# Mutating a minibinder against a GntR family regulator

The target was a GntR family transcriptional regulator from Hyphomicrobiales.

Target sequence: MWFCKNAAQCRRTEMPSLAIEAKKNAKADAAYDAVLQLLYSKSHMPGQHLSDKELASDLNIGRTPIREALIRLAAEGKIVSFPQRGYFTRPLVEWVLLDSYVVARETLTFALTRTRTHPLDRTAPSGELSPTELALRAEEIFTDIALGACNCEICHIIDKFCFCSHALRMEITASELSPAFRTSLARLTDAMPQLGKTTSAVASALTNHLDVEQRAVSRALQNMSRRQLANFTFTKKYW

Starting binder sequence: DKLTVEVDEDDDLKDGFEQIIEVLIAEVSNLGLDETLEEMEEIEEELEESDDDEEIIEIFDEFMEVVEEVVEDERRRARR

Computed backbone of the complex, before any changes:
């Protein structure tokens, strides 16, 4: 039976056999979380090889659980698997990313109509948010909306969206595009206490914020790709 | 922000080149260079249709000549 990783508020009643199976998977889940954390919290270059040897050494985890984590990440679409070449980070492509915003918008909007639990009230942190903190704050809000619907499929879709768009969001918040992002995120943050109450207020603020992010995709990706190509290195080993 | 690509001696040569081509097409696709992208995609098709290693190397070298022009333009832009 599948156990939802983001299901702190979407618990299933556990039978004894399911509890035993969950304990058997604890090492695999720990390796998965460690690899995911490394990929998520440290910006990665698109198209980079993910060596199980290097990851195992870097994380001080056995190669078998690392390989299993890479298989799971690839099955979720968070990384790419090439037969006989291994695993690679996904390149960010404008049309693919824009399609993910279309799906995320519909999924989050639906989640708002299905709110079953009210997430904890989040007050603004003390002080100004850094670019990294802004990017993560937006992802926290998307996750809170998804969790409120108590539907593991919604949570999986939004979890993948947050991971796959994280590098883009980091570019937006660190660039000249940041003021519009800050403004729309502040309005969404202010609307979040209405979650499960005045759905239209949250939906309006969410739509506005997603519009700001989506309109920034083309420019942010162009900036990222220009930097990467200006620093491009090809190593020829055969010919 | 460094983009590095390699082909290992142990890889199927065509598979390695195709993967590198896919990554570079993805990066260039974000630049709005429609004619360049079309040229790159045509060379990609040419490589996919070939099974001769010597021909595959020549096709890949042609692809990399197009990429090197893009890279030099972006390096020039960065120096300004």
């Amino acid at each position: 039976m599948w156990f939802c990783k983001n299901a702190a508020q979407c618990r299933r009643t556990e039978m004894p056999s399911l509890a035993i199976e969950a304990k058997k998977n604890a090492k695999a889940d720990a390796a998965y979380d460690a690899v995911l954390q490394l990929l998520y919290s440290k910006s990665h270059m698109p198209g980079q090889h993910l060596s199980d040897k290097e990851l195992a050494s870097d994380l001080n985890i056995g190669r078998t659980p690392i390989r299993e984590a890479l298989i799971r990440l690839a099955a979720e679409g968070k990384i790419v698997s090439f037969p006989q070449r291994g695993y690679f980070t996904r390149p960010l492509v404008e049309w693919v990313l824009l399609d993910s915003y279309v799906v995320a918008r519909e999924t989050l909007t639906f989640a708002l109509t299905r709110t079953r639990t009210h997430p904890l009230d989040r007050t603004a942190p003390s002080g100004e948010l850094s670019p990294t903190e802004l990017a993560l704050r937006a992802e926290e809000i998307f996750t809170d909306i998804a969790l409120g619907a108590c539907n593991c499929e919604i949570c999986h879709i939004i979890d993948k969206f947050c991971f796959c768009s994280h590098a883009l969001r980091m570019e937006i918040t660190a660039s000249e595009l940041s003021p519009a992002f800050r403004t729309s995120l502040a309005r969404l943050t202010d609307a979040m206490p209405q979650l499960g109450k005045t759905t239209s207020a949250v939906a309006s603020a969410l739509t506005n914020h997603l519009d700001v992010e989506q309109r920034a995709v083309s420019r942010a990706l162009q900036n990222m790709s220009r930097r990467q190509l200006a620093n491009f290195t090809f190593t020829k080993k055969y010919w | 922000d460094k983009l590095t690509v390699e082909v290992d001696e142990d890889d199927d040569l065509k598979d390695g080149f195709e993967q590198i081509i896919e990554v570079l097409i993805a990066e260039v696709s974000n630049l709005g260079l429609d004619e360049t992208l079309e040229e790159m995609e045509e060379i990609e098709e040419e490589l996919e249709e070939s099974d001769d290693d010597e021909e595959i190397i020549e096709i890949f070298d042609e692809f990399m000549e197009v990429v090197e022009e893009v890279v030099e333009d972006e390096r020039r832009r960065a120096r300004r």

All structures and binding effects here were predicted by computation, and none was measured experimentally.

## N30→K

The N30→K mutant ranked far worse than its parent, the starting design. In the binder's first helix, N30 had hydrogen-bonded to target S225 and the backbone of target L92 and E94, while resting against target L221. Lysine retained the L92 bond and touched S225 but lost the rest. A short amide, which can both donate and accept hydrogen bonds, probably fitted this site better than a long, charged chain.

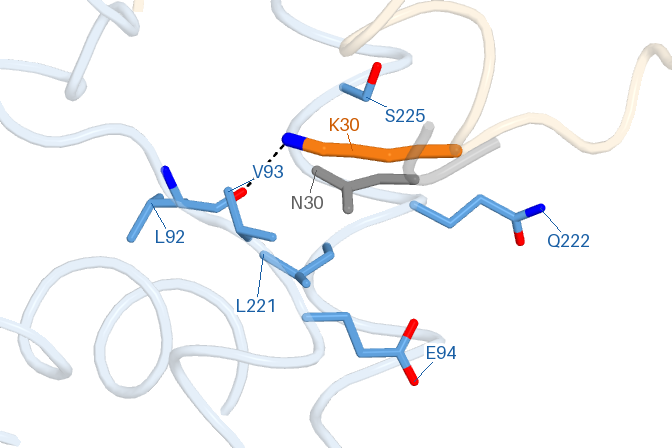
N30→K near target L92, E94, L221 and S225, with the old side chain gray, the new one orange and target residues blue. In every panel, a dashed line is a polar contact in that particular model; only those that persist from model to model count as bonds in the text.

## L3→Q + E74→Y

L3→Q + E74→Y underperformed badly in silico. L3, on the binder's strand, had lain against target Q228 and F232, and E74, in the third helix, had formed a salt bridge with target R226. The mutant could not be placed reliably on the target, so either the lost hydrophobic side chain or the lost charge could have been responsible.

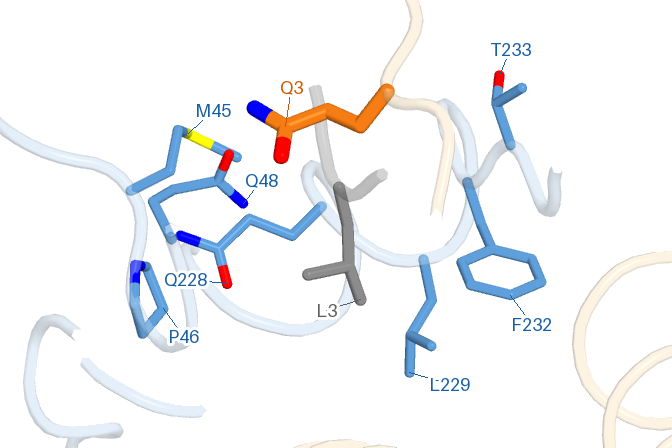
L3→Q overlaid on the parent's pose, near target M45, Q228, F232 and T233.

## L24→T

Predicted affinity fell sharply with L24→T. Leucine had reached from the first helix to target F232, whereas threonine made no consistent target contact. A shorter, more polar side chain likely covered the aromatic ring poorly, and threonine is also less comfortable in a helix.

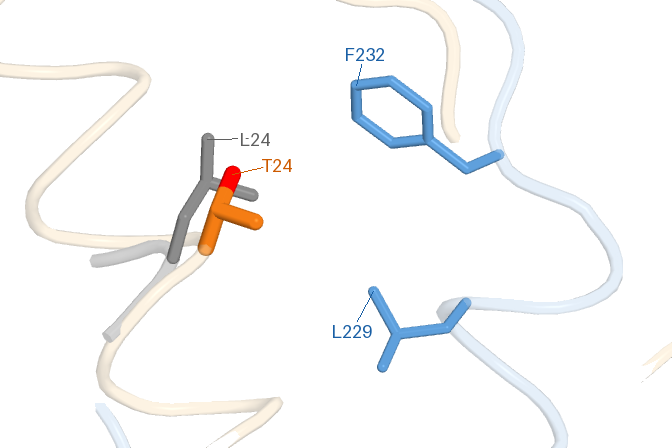
L24→T beside target L229 and F232.

## V28→T + F60→Y

V28→T + F60→Y was predicted to be very harmful. V28, in the first helix, had only grazed target L229, while F60, in the third, had nestled against target F234 and W239. Both mutations put a hydroxyl into nonpolar surroundings, a plausible cost, but the modelled complex was too uncertain to show what happened.

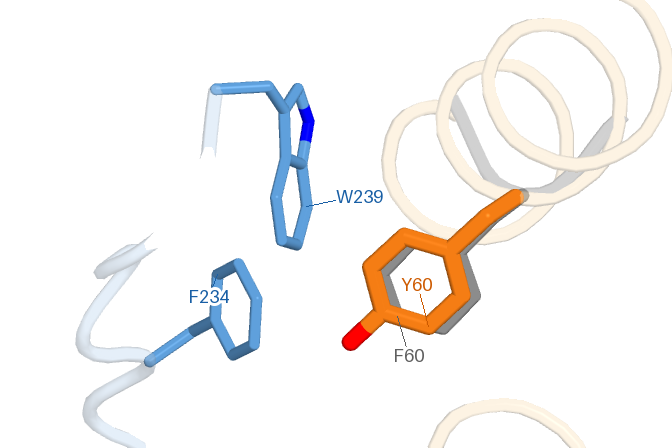
F60→Y superimposed on the parent's pose, with target F234 and W239.

## F17→L + E27→G

The F17→L + E27→G mutant ranked far below the parent. Both positions lay in the first helix. L17 preserved phenylalanine's contact with target W239. G27 kept a backbone hydrogen bond to target S225 but gave up glutamate's side-chain bond to it and the packing against target P46 and L229. Glycine may have left a gap and loosened the helix, although its effect was not separated from that of F17→L.

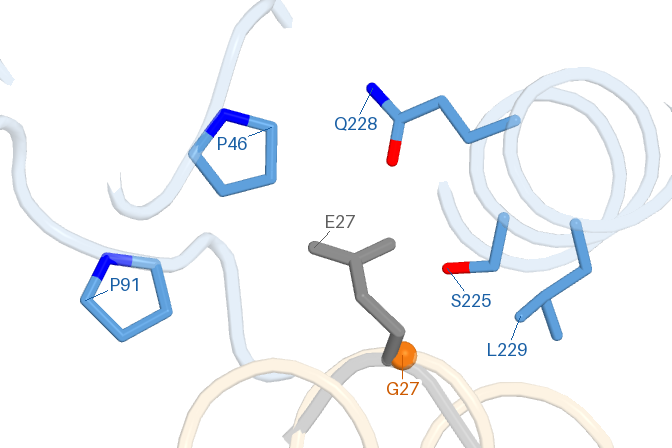
E27→G near target P46, S225 and L229.

## F60→Y + R77→H

A large drop in predicted affinity followed F60→Y + R77→H. Tyrosine lost the contact with target W239 and hardly reached target F234. H77, late in the third helix, no longer touched target R226, which removed a pairing of like charges but also some packing. F60→Y had now appeared in two poor mutants, suggesting that this aromatic patch disfavored a hydroxyl, though the mutation was never tried alone.

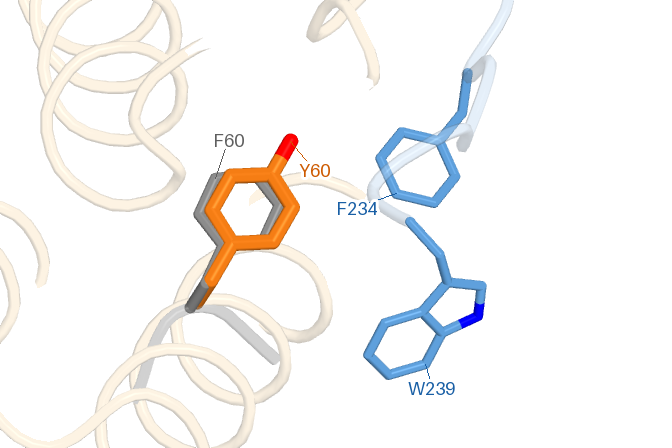
F60→Y facing target F234 and W239.

## L31→A

L31→A underperformed in silico. Near the end of the first helix, leucine had leaned on S225, R226 and L229 of a target helix. Alanine made only a backbone hydrogen bond to target Q222. Binder V28 and E74 picked up contacts with target L229, but these apparently could not replace a bulky side chain at position 31.

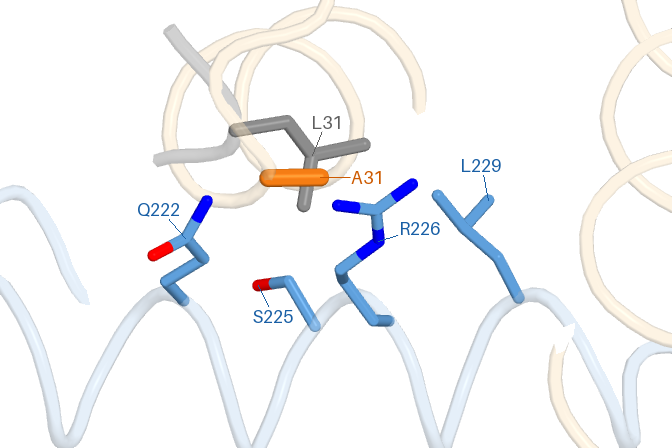
L31→A opposite target Q222, S225, R226 and L229.

## L24→V + N30→Y

L24→V + N30→Y ranked much worse, and its position on the target was uncertain. Valine shortened the side chain that had reached target F232, as threonine had done. Tyrosine replaced the amide bonded to target L92, E94 and S225 with a large ring. Either mutation could have accounted for the decline.

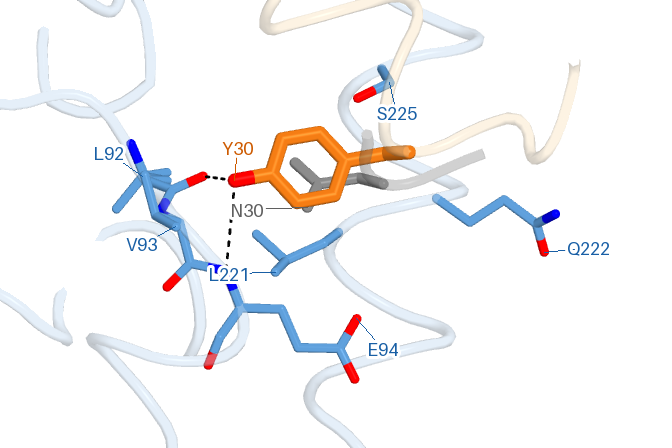
N30→Y among target L92, E94, L221 and S225.

## L13→I + N30→F

Predicted affinity decreased steeply for L13→I + N30→F, which yielded no dependable model of the complex. L13, early in the first helix, had touched target Y238, and isoleucine altered its shape while keeping it hydrophobic. Phenylalanine at position 30 could make no side-chain hydrogen bonds. Every larger replacement for N30 had fared poorly, pointing to a need for a compact polar residue, although only lysine was tested alone.

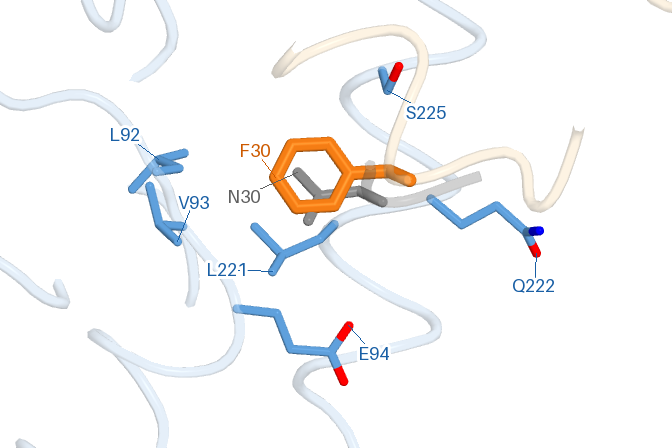
N30→F near target L92, E94, L221 and S225.

## K2→H

K2→H was predicted to be harmless, ranking about level with the parent. Just before the binder's strand, lysine had only brushed target M45, Q48, N231 and T233, and histidine found no lasting contact. There was seemingly little to lose here. The starting design remained the parent.

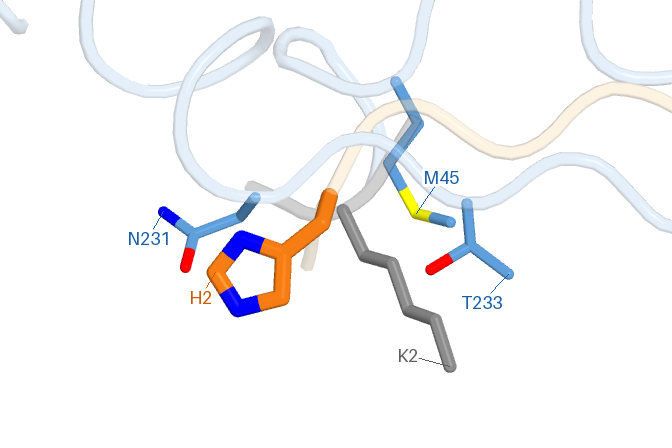
K2→H near target M45, N231 and T233.

## L31→I

The L31→I mutant outperformed the parent in silico. Isoleucine kept leucine's contacts with target S225 and R226 and exchanged target L229 for Q222. Elsewhere, binder V7 gained packing against target F234 and a backbone hydrogen bond to target T235, while binder N30 lost its bond to target E94. Together with the alanine result, this suggested that position 31 needed hydrophobic bulk and that isoleucine's shape fitted better. L31→I was carried forward.

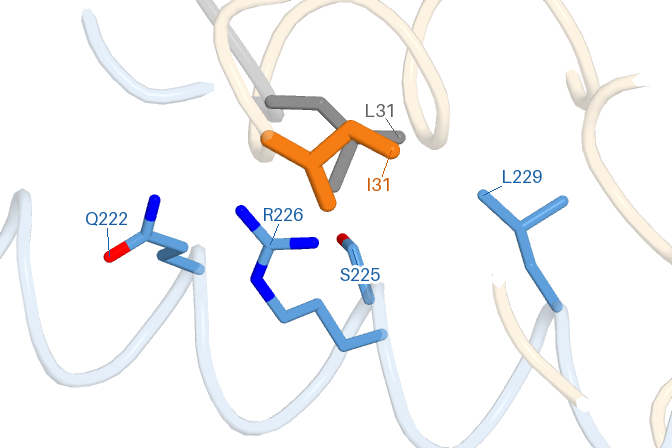
L31→I against target Q222, S225, R226 and L229.

## V5→L + E9→P

Predicted affinity increased with V5→L + E9→P. On the binder's strand, L5 kept valine's backbone bonds to target T233 and T235 and its packing against target F232, while trading target F234 for G47. Binder I20 now touched target F234, although binder V7 lost its recent gains. In the following loop, P9 retained glutamate's contact with target Y238 and added target K237.

Leucine's reach may have improved packing, and proline may have stiffened the loop, but their contributions were not separated. This mutant became the parent.

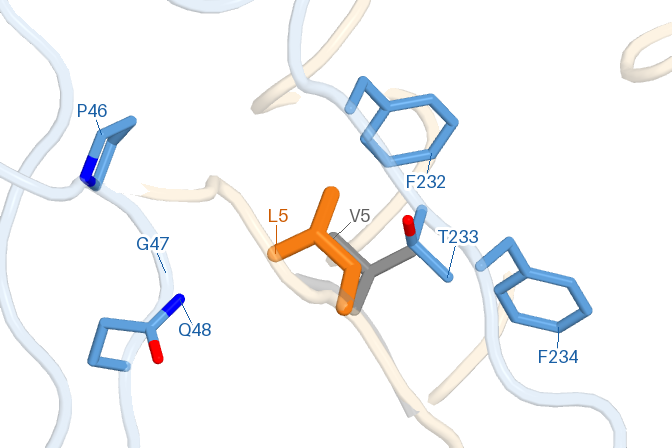
V5→L near target G47, F232, T233 and F234.

## K2→H + E22→Y

K2→H + E22→Y ranked far worse than the new parent and had no trustworthy pose. K2 had skimmed target M45 and N231, and E22, in the first helix, had been in slight contact with target F82. Because K2→H was neutral in an earlier parent, tyrosine was the likelier cause, but such faint contacts did not explain so large a loss.

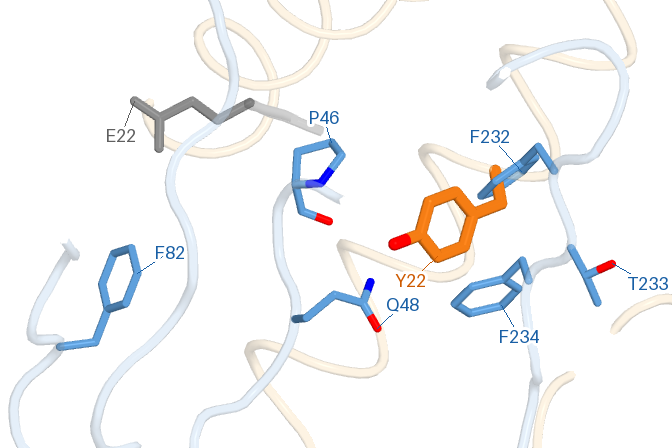
E22→Y laid over the parent's pose, with target P46, Q48, F82 and F232.

## G16→Y + R75→K

G16→Y + R75→K was predicted to be strongly harmful. In the first helix, tyrosine touched target R85 as lightly as glycine had, and binder Q19 lost its hydrogen bond to that residue. In the third helix, lysine still lay against target A230 but lacked arginine's bonds to the backbone of target A230 and F232. Arginine's broad guanidinium group probably bridged these sites better, though either mutation may have contributed.

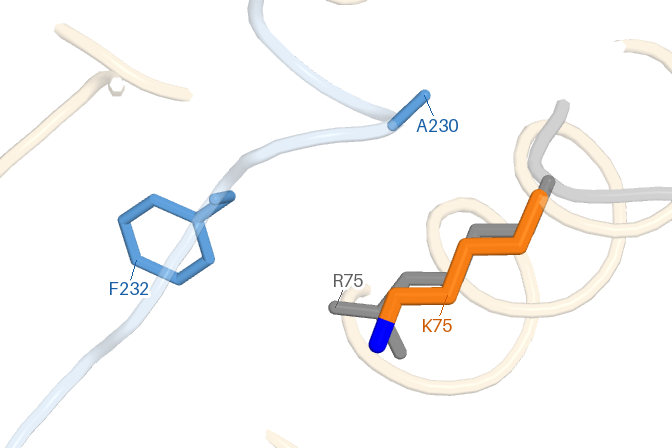
R75→K beside target A230 and F232.

## V70→L + V71→Y

The V70→L + V71→Y mutant underperformed by a wide margin in silico. In the third helix, position 70 stayed at the fringe of target L229. V71 had fitted against target L229 and F232, but tyrosine met target A230 instead, and binder R75 lost its packing there and its bond to target F232. The ring may have been too large for this spot, although it was not tested alone.

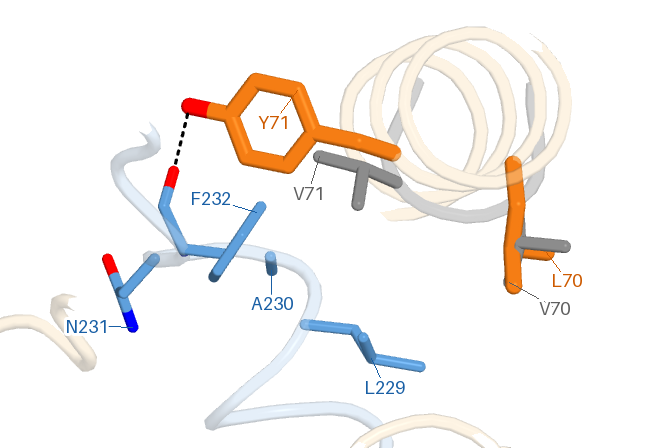
V71→Y and V70→L near target L229, A230 and F232.

## K2→H + E27→L

K2→H + E27→L ranked better than the parent. This time H2 settled against target N231 and T233, hydrogen-bonding to both. L27 gave up glutamate's hydrogen bond to target S225, kept the packing against target S225 and L229, and added target Q228. Considered alongside the glycine mutant, this suggested that filling position 27 mattered more than its charge.

K2→H alone had been neutral in an earlier parent, but its new contacts meant that leucine could not take sole credit. Both mutations were kept.

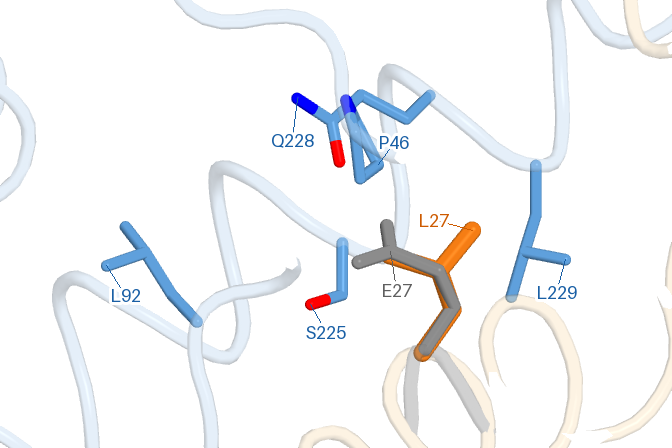
E27→L near target S225, Q228 and L229.

## What the target wanted from a binder

The best design combined K2→H, V5→L, E9→P, E27→L and L31→I. It ranked far better than the starting design, and its interface was predicted with confidence.

Final binder sequence: DHLTLEVDPDDDLKDGFEQIIEVLIALVSNIGLDETLEEMEEIEEELEESDDDEEIIEIFDEFMEVVEEVVEDERRRARR

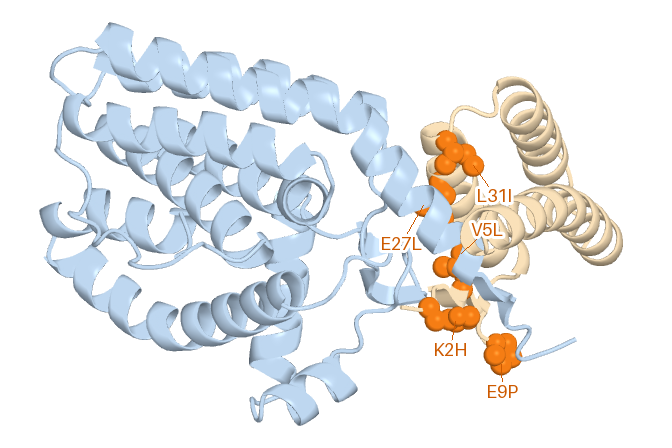
The final complex, with the target pale blue, the binder pale orange and the mutated side chains as orange spheres.

The predictions favored a binder strand paired through its backbone with target N231, T233 and T235, with hydrophobic side chains around the target's aromatic residues. Binder L3, L5, L24, M64 and V67 covered target F232, and binder V7, I20 and F60 met target F234. Binder P9, L13 and F17 lay against target Y238 or W239. Along the target helix from Q222 to L229, the preferred binder residues were aliphatic: leucine at 27, isoleucine at 31 and valine at 71.

The favored polar contacts included binder N30 with target L92, E94 and S225, binder R75 with the backbone of target A230 and F232, and the salt bridge from binder E74 to target R226. Binder H2 added hydrogen bonds in the final design.

The predictions most clearly disfavored lysine at binder position 30 and smaller side chains at 24 and 31. With less certainty, since they came only in paired mutations, they also argued against glutamine at 3, glycine at 27, lysine at 75, phenylalanine at 30 and tyrosine at 16, 22, 30, 60, 71 or 74.